A binder for this site on the Kif4 protein of Symbiodinium has to satisfy two kinds of chemistry at once. The largely helical surface presents methionines and aromatic rings, which tend to favor burial, among acidic side chains and lysines, which give up their surrounding water only at a cost.

Target sequence: MSRAAFRTLGPEDEEEDDPRKHDCKGRLDQREAVFNFKQQKLQTDMEMWFMEAVPEIFGASDSDDLDESLQEDAQAEIIEKICSTGDCEAMRQTLLDWLAQCPDPHRRDDFVGKAVSMALKVNMAGRSQK

The starting binder is a nanobody (VHH): QVQLVESGGGLVQPGGSLRLSCAASGFTFSERPMSWVRQAPGEGFEWVSSISKSGRVIDGDSAKGRFTTSRDDAKNTLYLQMSNLQPEDTGVYYCATRTGDDPFDFGFSWGQGTQVTVSS

The two are predicted to dock like this:
């Protein structure tokens, strides 16, 4: 199996998509999510992204300085939860509740919007993988 | 441009050991977390481990007790020492890191992978 095009994966749009303005497009059917290659790769990328980004929004250099509820085991649980949810508002609320301690609401809201966008991509990959 | 090249894979008997390397270039290696990910034949990706820029290692379930992740910032190289390998560890092992300079931008670069085959 080849990953030849992987290094060209683009970042998110440069507008730093305002998560509060991106309406969720309908609900994803959770029962149509099938074990698939693309979906799992995107979720793995998301796990790696959280590992770096969550400490950053709290001004920490890594997870050692964070409350245990924000460390990698909890991150993995949150990612699994939002990627299995078909409702963007539920994803957003889950993340906001989880990050309630964040001292910088601007950075928190930006992170939440990107995380919701990525969780939607994971869900869509599960439905369109064939 | 982020470039990652894995090496050190091969054929090994159950219970054996291998040391994988990932040579990195095109970014400031010492400022970026690095990860190992694997894919068994016909299966999805499984996160194996990550190491922060400060050297803190976070192991996935498959790595606990058997694999050791380390980095050498002077050599721009990430390592995975695997021991007590079993047939379930067969797969392609990739290293990965963030593509861009901004940790809030999503985008990961993966190497081409190195094949590990555990078979008697």
């Amino acid at each position: 199996m080849s990953r030849a095009a992987f290094r060209t994966l683009g970042p998110e749009d440069e507008e730093e998509d305002d998560p509060r303005k991106h309406d969720c497009k309908g609900r994803l059917d959770q029962r149509e999510a099938v074990f698939n290659f693309k979906q799992q790769k995107l979720q793995t990328d998301m796990e790696m992204w959280f590992m770096e980004a969550v400490p950053e929004i709290f001004g920490a250099s890594d997870s050692d300085d964070l409350d245990e509820s924000l460390q990698e085991d909890a991150q993995a649980e949150i990612i699994e939860k939002i990627c299995s949810t078909g409702d963007c508002e539920a994803m957003r609320q889950t993340l906001l509740d989880w990050l309630a301690q964040c001292p910088d609401p601007h950075r928190r809201d930006d992170f939440v919007g990107k995380a919701v966008s990525m969780a939607l991509k994971v869900n869509m990959a599960g439905r369109s993988q064939k | 441009q982020v470039q990652l090249v894995e090496s050190g894979g091969g054929l090994v008997q159950p219970g054996g050991s291998l040391r994988l390397s990932c040579a990195a270039s095109g970014f400031t290696f010492s400022e970026r977390p690095m990860s190992w990910v694997r894919q068994a034949p016909g299966e999805g990706f499984e996160w194996v481990s990550s190491i922060s820029k400060s050297g803190r290692v976070i192991d996935g379930d498959s790595a606990k007790g058997r694999f050791t992740t380390s980095r050498d910032d002077a050599k721009n190289t990430l390592y995975l020492q695997m021991s007590n390998l079993q047939p379930e560890d067969t797969g392609v092992y990739y290293c990965a890191t963030r593509t861009g300079d901004d940790p809030f931008d999503f985008g990961f670069s993966w190497g081409q992978g190195t094949q590990v085959t555990v078979s008697s």

All structures and binding effects described here are predicted by computation, not measured. Residues are numbered sequentially along each chain, not by an antibody scheme.

The binder's three variable loops, CDR1, CDR2 and CDR3, all meet the target, as does its framework. Each candidate is made from the best design so far and compared with it.

## Candidate 1: S54H/F108K

What happens with histidine at position 54 in CDR2 and lysine at position 108 in CDR3?

Prediction: S54H/F108K is a much poorer predicted binder. In the starting design, binder Ser54 hydrogen-bonds to target Asp62, and binder Phe108 rests against target Asp45, Met48 and Trp49. The candidate cannot be placed reliably on the target, so its contacts are unknown. Putting a charge where a ring covers nonpolar side chains may be costly, but the two edits cannot be judged separately. Neither is kept.

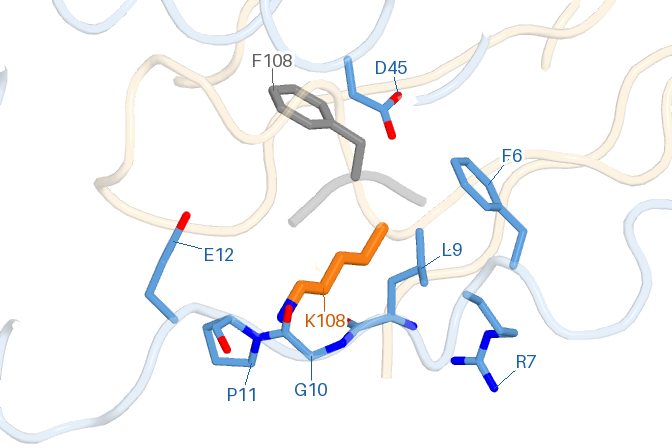
F108K laid onto the earlier pose, with the old side chain gray, the new one orange and target residues, including Phe6, Arg7, Glu12 and Asp45, blue. These views use one predicted model apiece and draw its polar contacts as dashes; the discussion ignores those that don't recur across predictions.

## Candidate 2: S35Y

How does the design respond when a small CDR1 serine becomes tyrosine?

Prediction: S35Y is expected to help. Both side chains contact target Met48, but the binder shifts its seating, and its Phe106 gains a contact with target Leu42. Tyrosine keeps a hydroxyl group while adding a broad ring, which plausibly fits well against methionine. This becomes the best design so far.

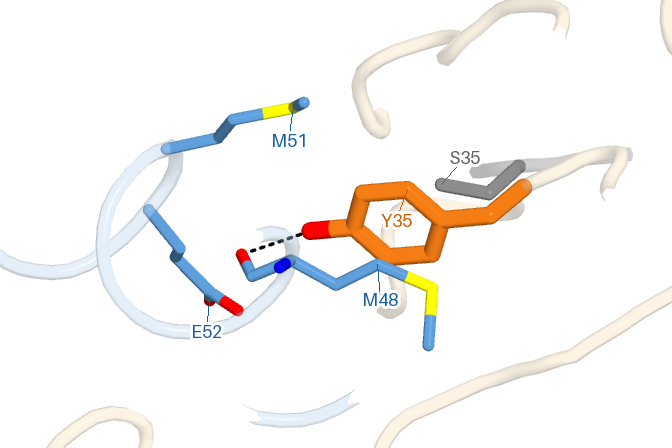
S35Y beside target Met48, Met51 and Glu52.

## Candidate 3: F106N

What follows from trading a CDR3 phenylalanine for a smaller, polar asparagine?

Prediction: F106N leaves predicted affinity about the same. Binder Phe106 touches target Leu42, Asp45, Met46, Trp49 and Met118, whereas asparagine retains only Trp49 and Met118. Nearby, binder Phe104 exchanges a backbone hydrogen bond to target Lys114 for a packing contact. The wider reach of the ring at 106 apparently adds little. The edit is not kept.

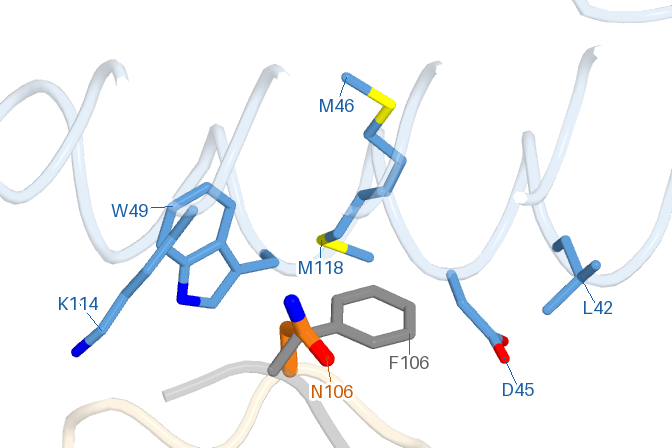
F106N among target Leu42, Asp45, Met46, Trp49, Lys114 and Met118.

## Candidate 4: Y35M

How does a flexible methionine compare with the binder's Tyr35?

Prediction: With Y35M, predicted affinity is much lower. Methionine still meets target Met48, but the binder moves. Its Val37 loses target Thr44 and its Arg56 loses target Asp62, although its Phe104 gains packing against target Lys114. Touching Met48 is evidently not enough, and tyrosine's rigid ring or hydroxyl may help position the whole binder. Tyr35 stays.

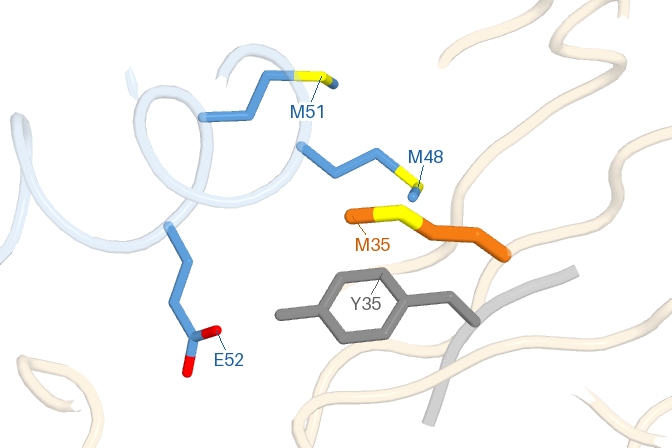
Y35M with target Met48, Met51 and Glu52.

## Candidate 5: Y35R/F106Y

What if position 35 takes a positive charge while the ring at 106 gains a hydroxyl?

Prediction: Y35R/F106Y is expected to hurt. Binder Arg35 keeps the contact with target Met48. Binder Tyr106 lies against target Trp49 and Met118 and hydrogen-bonds to Lys121, but gives up Leu42, Asp45 and Met46. As the pose changes, binder Gln39 reaches target Phe37, binder Arg56 moves its packing from target Asp62 to Asp64, and binder Val37 leaves target Thr44. Losing Tyr35 is a plausible cause, though the pairing leaves that unproven. Both edits are dropped.

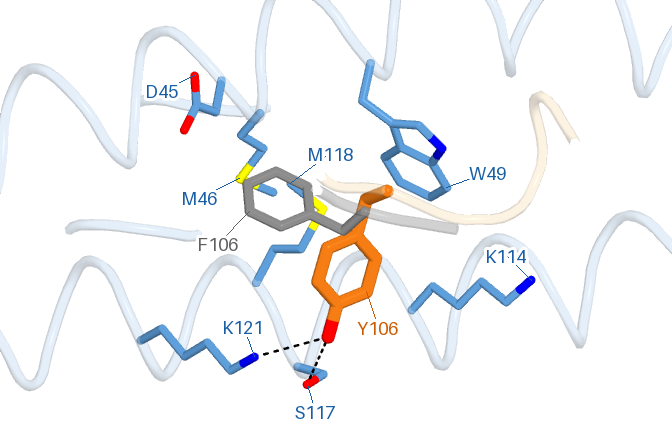
F106Y near target residues including Trp49, Met118 and Lys121.

## Candidate 6: Y35L/F108V

What comes of replacing two aromatic rings with branched aliphatic side chains?

Prediction: Y35L/F108V makes a far poorer predicted binder. Binder Tyr35 and Phe108 both lean on target Met48, and Phe108 also covers target Asp45 and Trp49. With leucine and valine, no dependable arrangement of the complex emerges. The smaller side chains may cover this helix poorly, but this candidate alone cannot show which edit matters. Neither is carried forward.

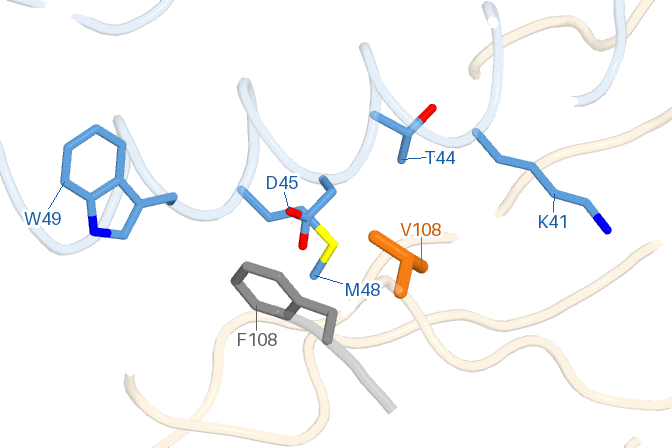
F108V beside target Lys41, Thr44, Asp45, Met48 and Trp49.

## Candidate 7: F106M

How does methionine, nonpolar but without a ring, fare at position 106?

Prediction: F106M is expected to make little difference. Methionine holds on to target Trp49 and Met118, adds Lys114, and loses Leu42, Asp45 and Met46. Binder Phe104 also loses its backbone hydrogen bond to target Lys114. Together with the asparagine result, this suggests that position 106 does not need an aromatic ring. The best design so far keeps Phe106.

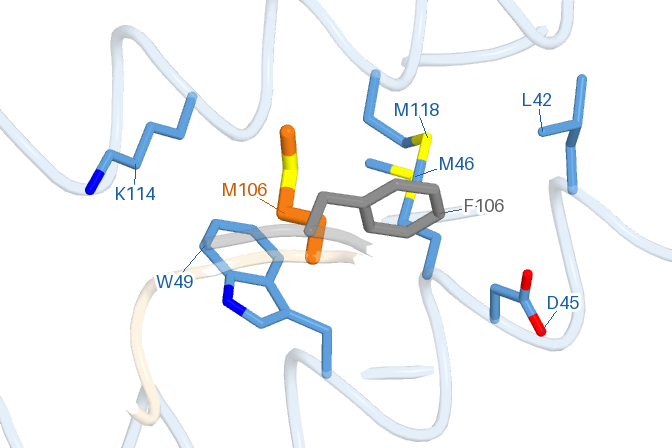
F106M amid target Leu42, Asp45, Met46, Trp49, Lys114 and Met118.

## Candidate 8: P103R

What does arginine do in place of a CDR3 proline that faces acidic residues?

Prediction: P103R is a comparable predicted binder. The backbone hydrogen bond to target Trp49 survives, while the side chain trades packing against target Glu52 for packing and a salt bridge with target Glu56. The new attraction may be offset by the cost of stripping water from the charges and losing proline's rigidity. Pro103 is retained.

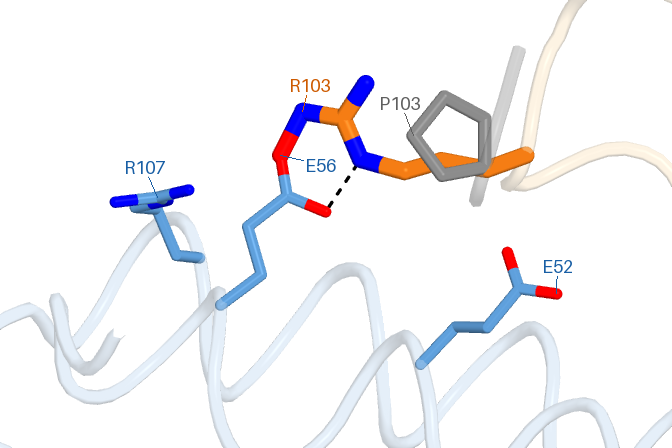
P103R with target Glu52, Glu56 and Arg107.

## Candidate 9: Y35L

What is the effect of leucine at position 35 on its own?

Prediction: Y35L is expected to hurt greatly. Binder Tyr35 sits against target Met48, but the leucine version finds no trustworthy placement. This edit is therefore enough to produce a loss like that of candidate 6, leaving the role of F108V open. Since serine is workable here while methionine and leucine fare badly, the position may need a suitable shape or a polar group more than nonpolar bulk. Tyr35 remains.

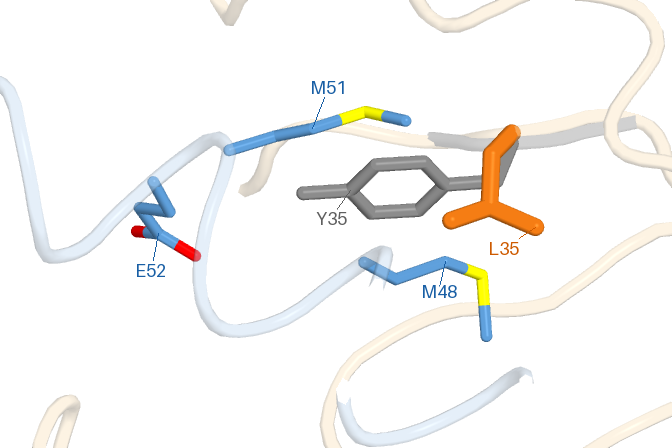
Y35L laid onto the earlier pose, beside target Met48, Met51 and Glu52.

## Candidate 10: F104D

What happens when the phenylalanine at 104 in CDR3 becomes a short, acidic aspartate?

Prediction: Predicted affinity is higher with F104D. Binder Phe104 contacts target Ala53, Glu56, Ile57 and Arg107, with backbone hydrogen bonds to Trp49 and Lys114, while aspartate merely grazes Lys114. Elsewhere, binder Phe108 gains a backbone hydrogen bond to target Asp45, and binder Pro103 loses its own to target Trp49. Binder Phe106 picks up target Lys114 and releases Leu42 and Asp45.

These contacts do not readily explain the gain. The loop may settle more comfortably without the ring, or a negative charge may suit the nearby lysine. F104D joins S35Y in the best design so far.

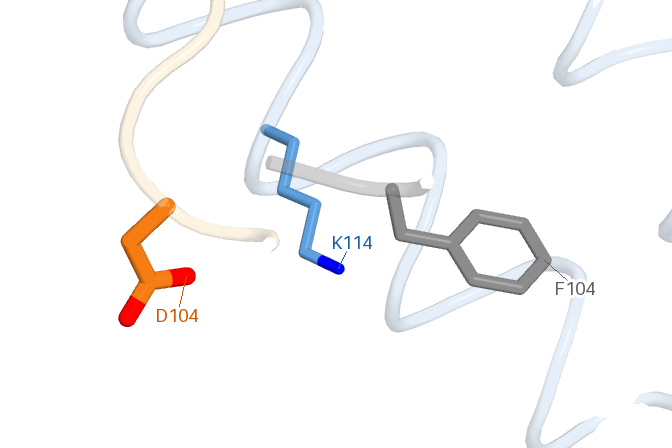
F104D near target Lys114, with the old binder laid onto the new pose.

## Candidate 11: R98G/F108L

How does CDR3 respond to glycine at 98 together with leucine at 108?

Prediction: R98G/F108L has far lower predicted affinity. Beforehand, binder Arg98 forms a salt bridge with target Glu52. Binder Phe108 covers target Asp45, Met48 and Trp49 and makes backbone hydrogen bonds to Lys41 and Asp45. Afterward, the binder's position is too uncertain to assign contacts. The lost charge, the lost ring or a floppier loop could each contribute, and both edits are set aside.

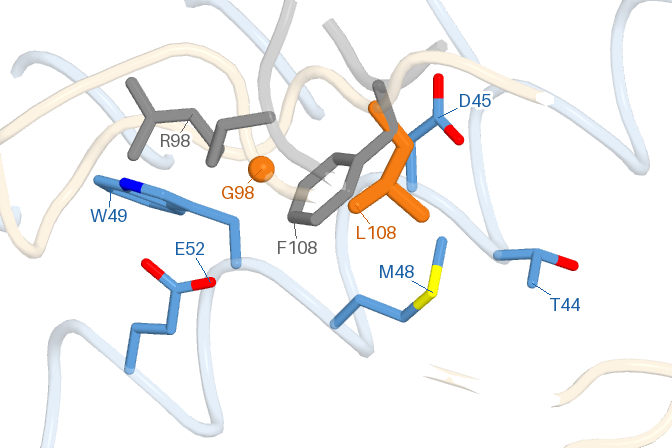
R98G/F108L laid onto the earlier pose, with target Thr44, Asp45, Met48, Trp49 and Glu52.

## Candidate 12: I58R/G107S

What results from arginine at 58 in CDR2 and serine at 107 in CDR3?

Prediction: I58R/G107S is a much better predicted binder. Binder Ile58 offers only a nonpolar contact to target Asp62. Arginine lies along target Ser63 and Glu72 and forms salt bridges with Asp64 and Glu72. Binder position 107 just brushes target Asp45, as either glycine or serine. Matching a long, positive side chain to an acidic patch is the likelier explanation, although neither edit is tested alone. Both enter the best design so far.

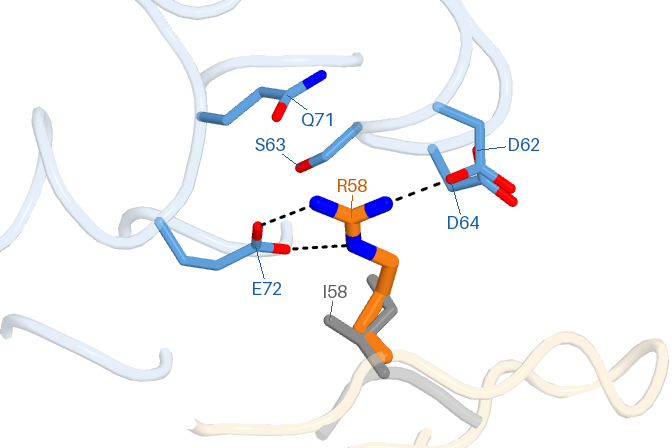
I58R among target Asp62, Ser63, Asp64, Gln71 and Glu72.

## Candidate 13: S50A/F106W

What if position 50 in CDR2 loses its hydroxyl and position 106 takes a larger ring?

Prediction: S50A/F106W is expected to hurt substantially. Binder position 50 stays in marginal contact with target Met51, and tryptophan meets the same target residues as phenylalanine: Trp49, Lys114 and Met118. The binder shifts, but these unchanged partners do not explain the loss. Tryptophan's bulk may displace the loop, or the serine hydroxyl may support the binder's own structure. Neither edit is kept.

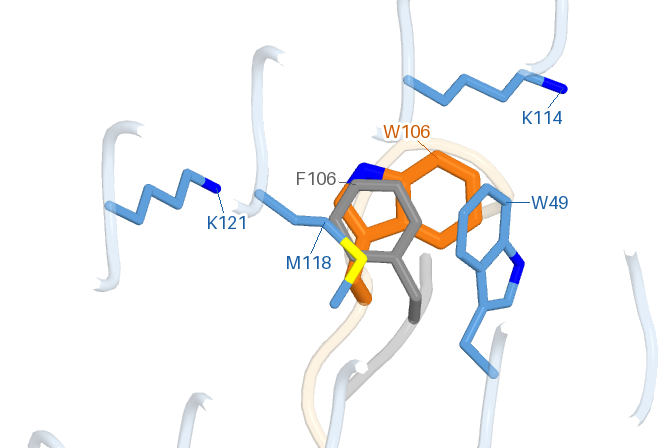
F106W beside target Trp49, Lys114, Met118 and Lys121.

## Candidate 14: R98W

How does tryptophan compare with arginine near the start of CDR3?

Prediction: R98W lowers predicted affinity sharply. In the best design so far, binder Arg98 only skims target Trp49 and Glu52, and tryptophan makes no consistent target contact. Binder Tyr35 loses its packing against target Glu52, while binder Arg56 gains packing against target Asp62. Arginine may matter through its charge near an acidic surface or by supporting neighboring side chains, or tryptophan may simply fit badly. Arg98 stays.

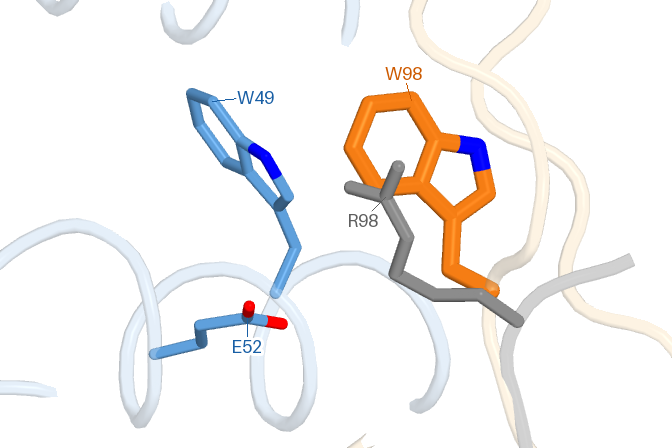
R98W with target Trp49 and Glu52.

## Candidate 15: D104G

What happens when position 104 has no side chain at all?

Prediction: With D104G, predicted affinity is essentially unchanged. Binder Asp104 by now forms a salt bridge with target Lys114, whereas glycine makes only glancing contact with target Trp49 and Lys114. The bridge thus seems dispensable, and the gain in candidate 10 may owe more to removing phenylalanine than to adding a charge. Asp104 is retained.

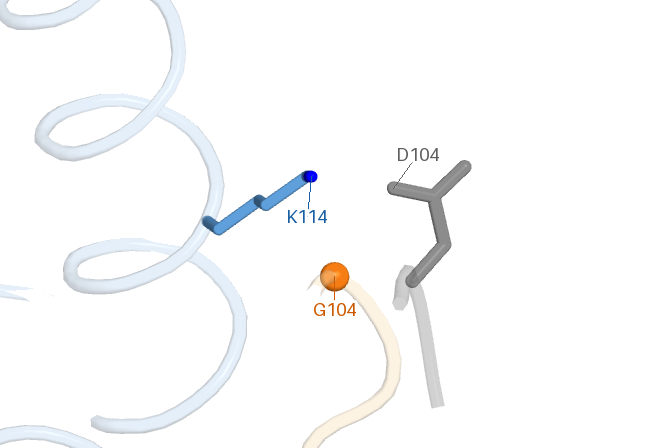
D104G beside target Lys114.

## Candidate 16: R56G

What is the effect of reducing the arginine at 56 in CDR2 to glycine?

Prediction: R56G is expected neither to help nor to hurt appreciably. Binder Arg56 forms salt bridges with target Asp62 and Asp64, and glycine has no lasting contact with the target. Binder Arg58 may already supply enough positive charge for this patch. The edit is not adopted.

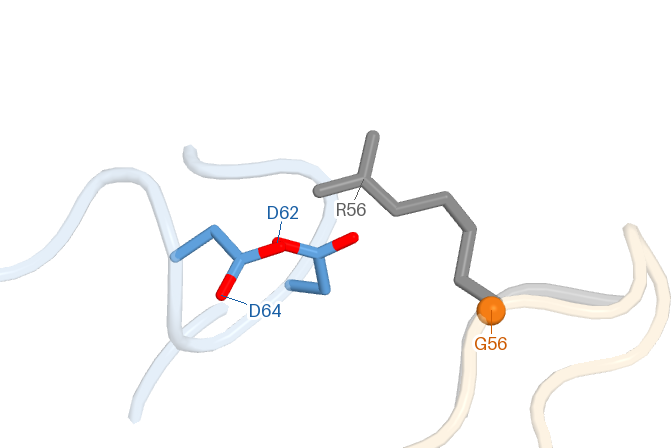
R56G near target Asp62 and Asp64.

## What this target wants from a binder

The best design overall is candidate 12, which carries S35Y/I58R/F104D/G107S and is a much better predicted binder than the start.

Its sequence: QVQLVESGGGLVQPGGSLRLSCAASGFTFSERPMYWVRQAPGEGFEWVSSISKSGRVRDGDSAKGRFTTSRDDAKNTLYLQMSNLQPEDTGVYYCATRTGDDPDDFSFSWGQGTQVTVSS

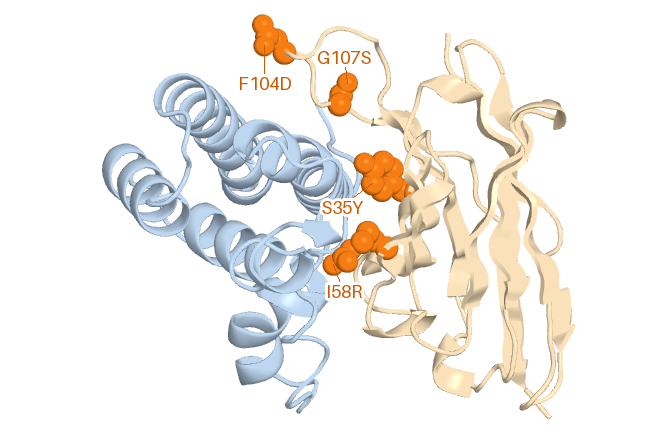
The whole final complex, with the target pale blue, the binder pale orange and the side chains changed by S35Y/I58R/F104D/G107S as orange spheres.

The predictions favor an aromatic-rich face around the target helix that bears Met48. Tyrosine is the preferred residue among those tried at binder position 35. In the final model it lies against target Met48, Met51 and Glu52 and hydrogen-bonds to Glu52 and the Met48 backbone, a combination that leucine and methionine cannot offer. Binder Phe108 covers target Asp45, Met48 and Trp49 and is prudent to keep, although it is only ever changed alongside another edit. The binder's framework residues Val37, Phe45, Trp47 and Trp110 extend this face but are untested.

Positive charge is favored in particular places. Binder Arg58, introduced together with Ser107, pairs with target Asp64 and Glu72, and binder Arg98 is worth preserving near target Glu52. Salt bridges from binder positions 56, 103 and 104 appear to add little predicted affinity.

Binder position 104 does well with a small residue, aspartate or glycine, and position 106 accepts phenylalanine, methionine or asparagine. The predictions argue against leucine or methionine at 35, tryptophan at 98 and phenylalanine at 104, as well as the pairs S54H/F108K, Y35R/F106Y, R98G/F108L and S50A/F106W.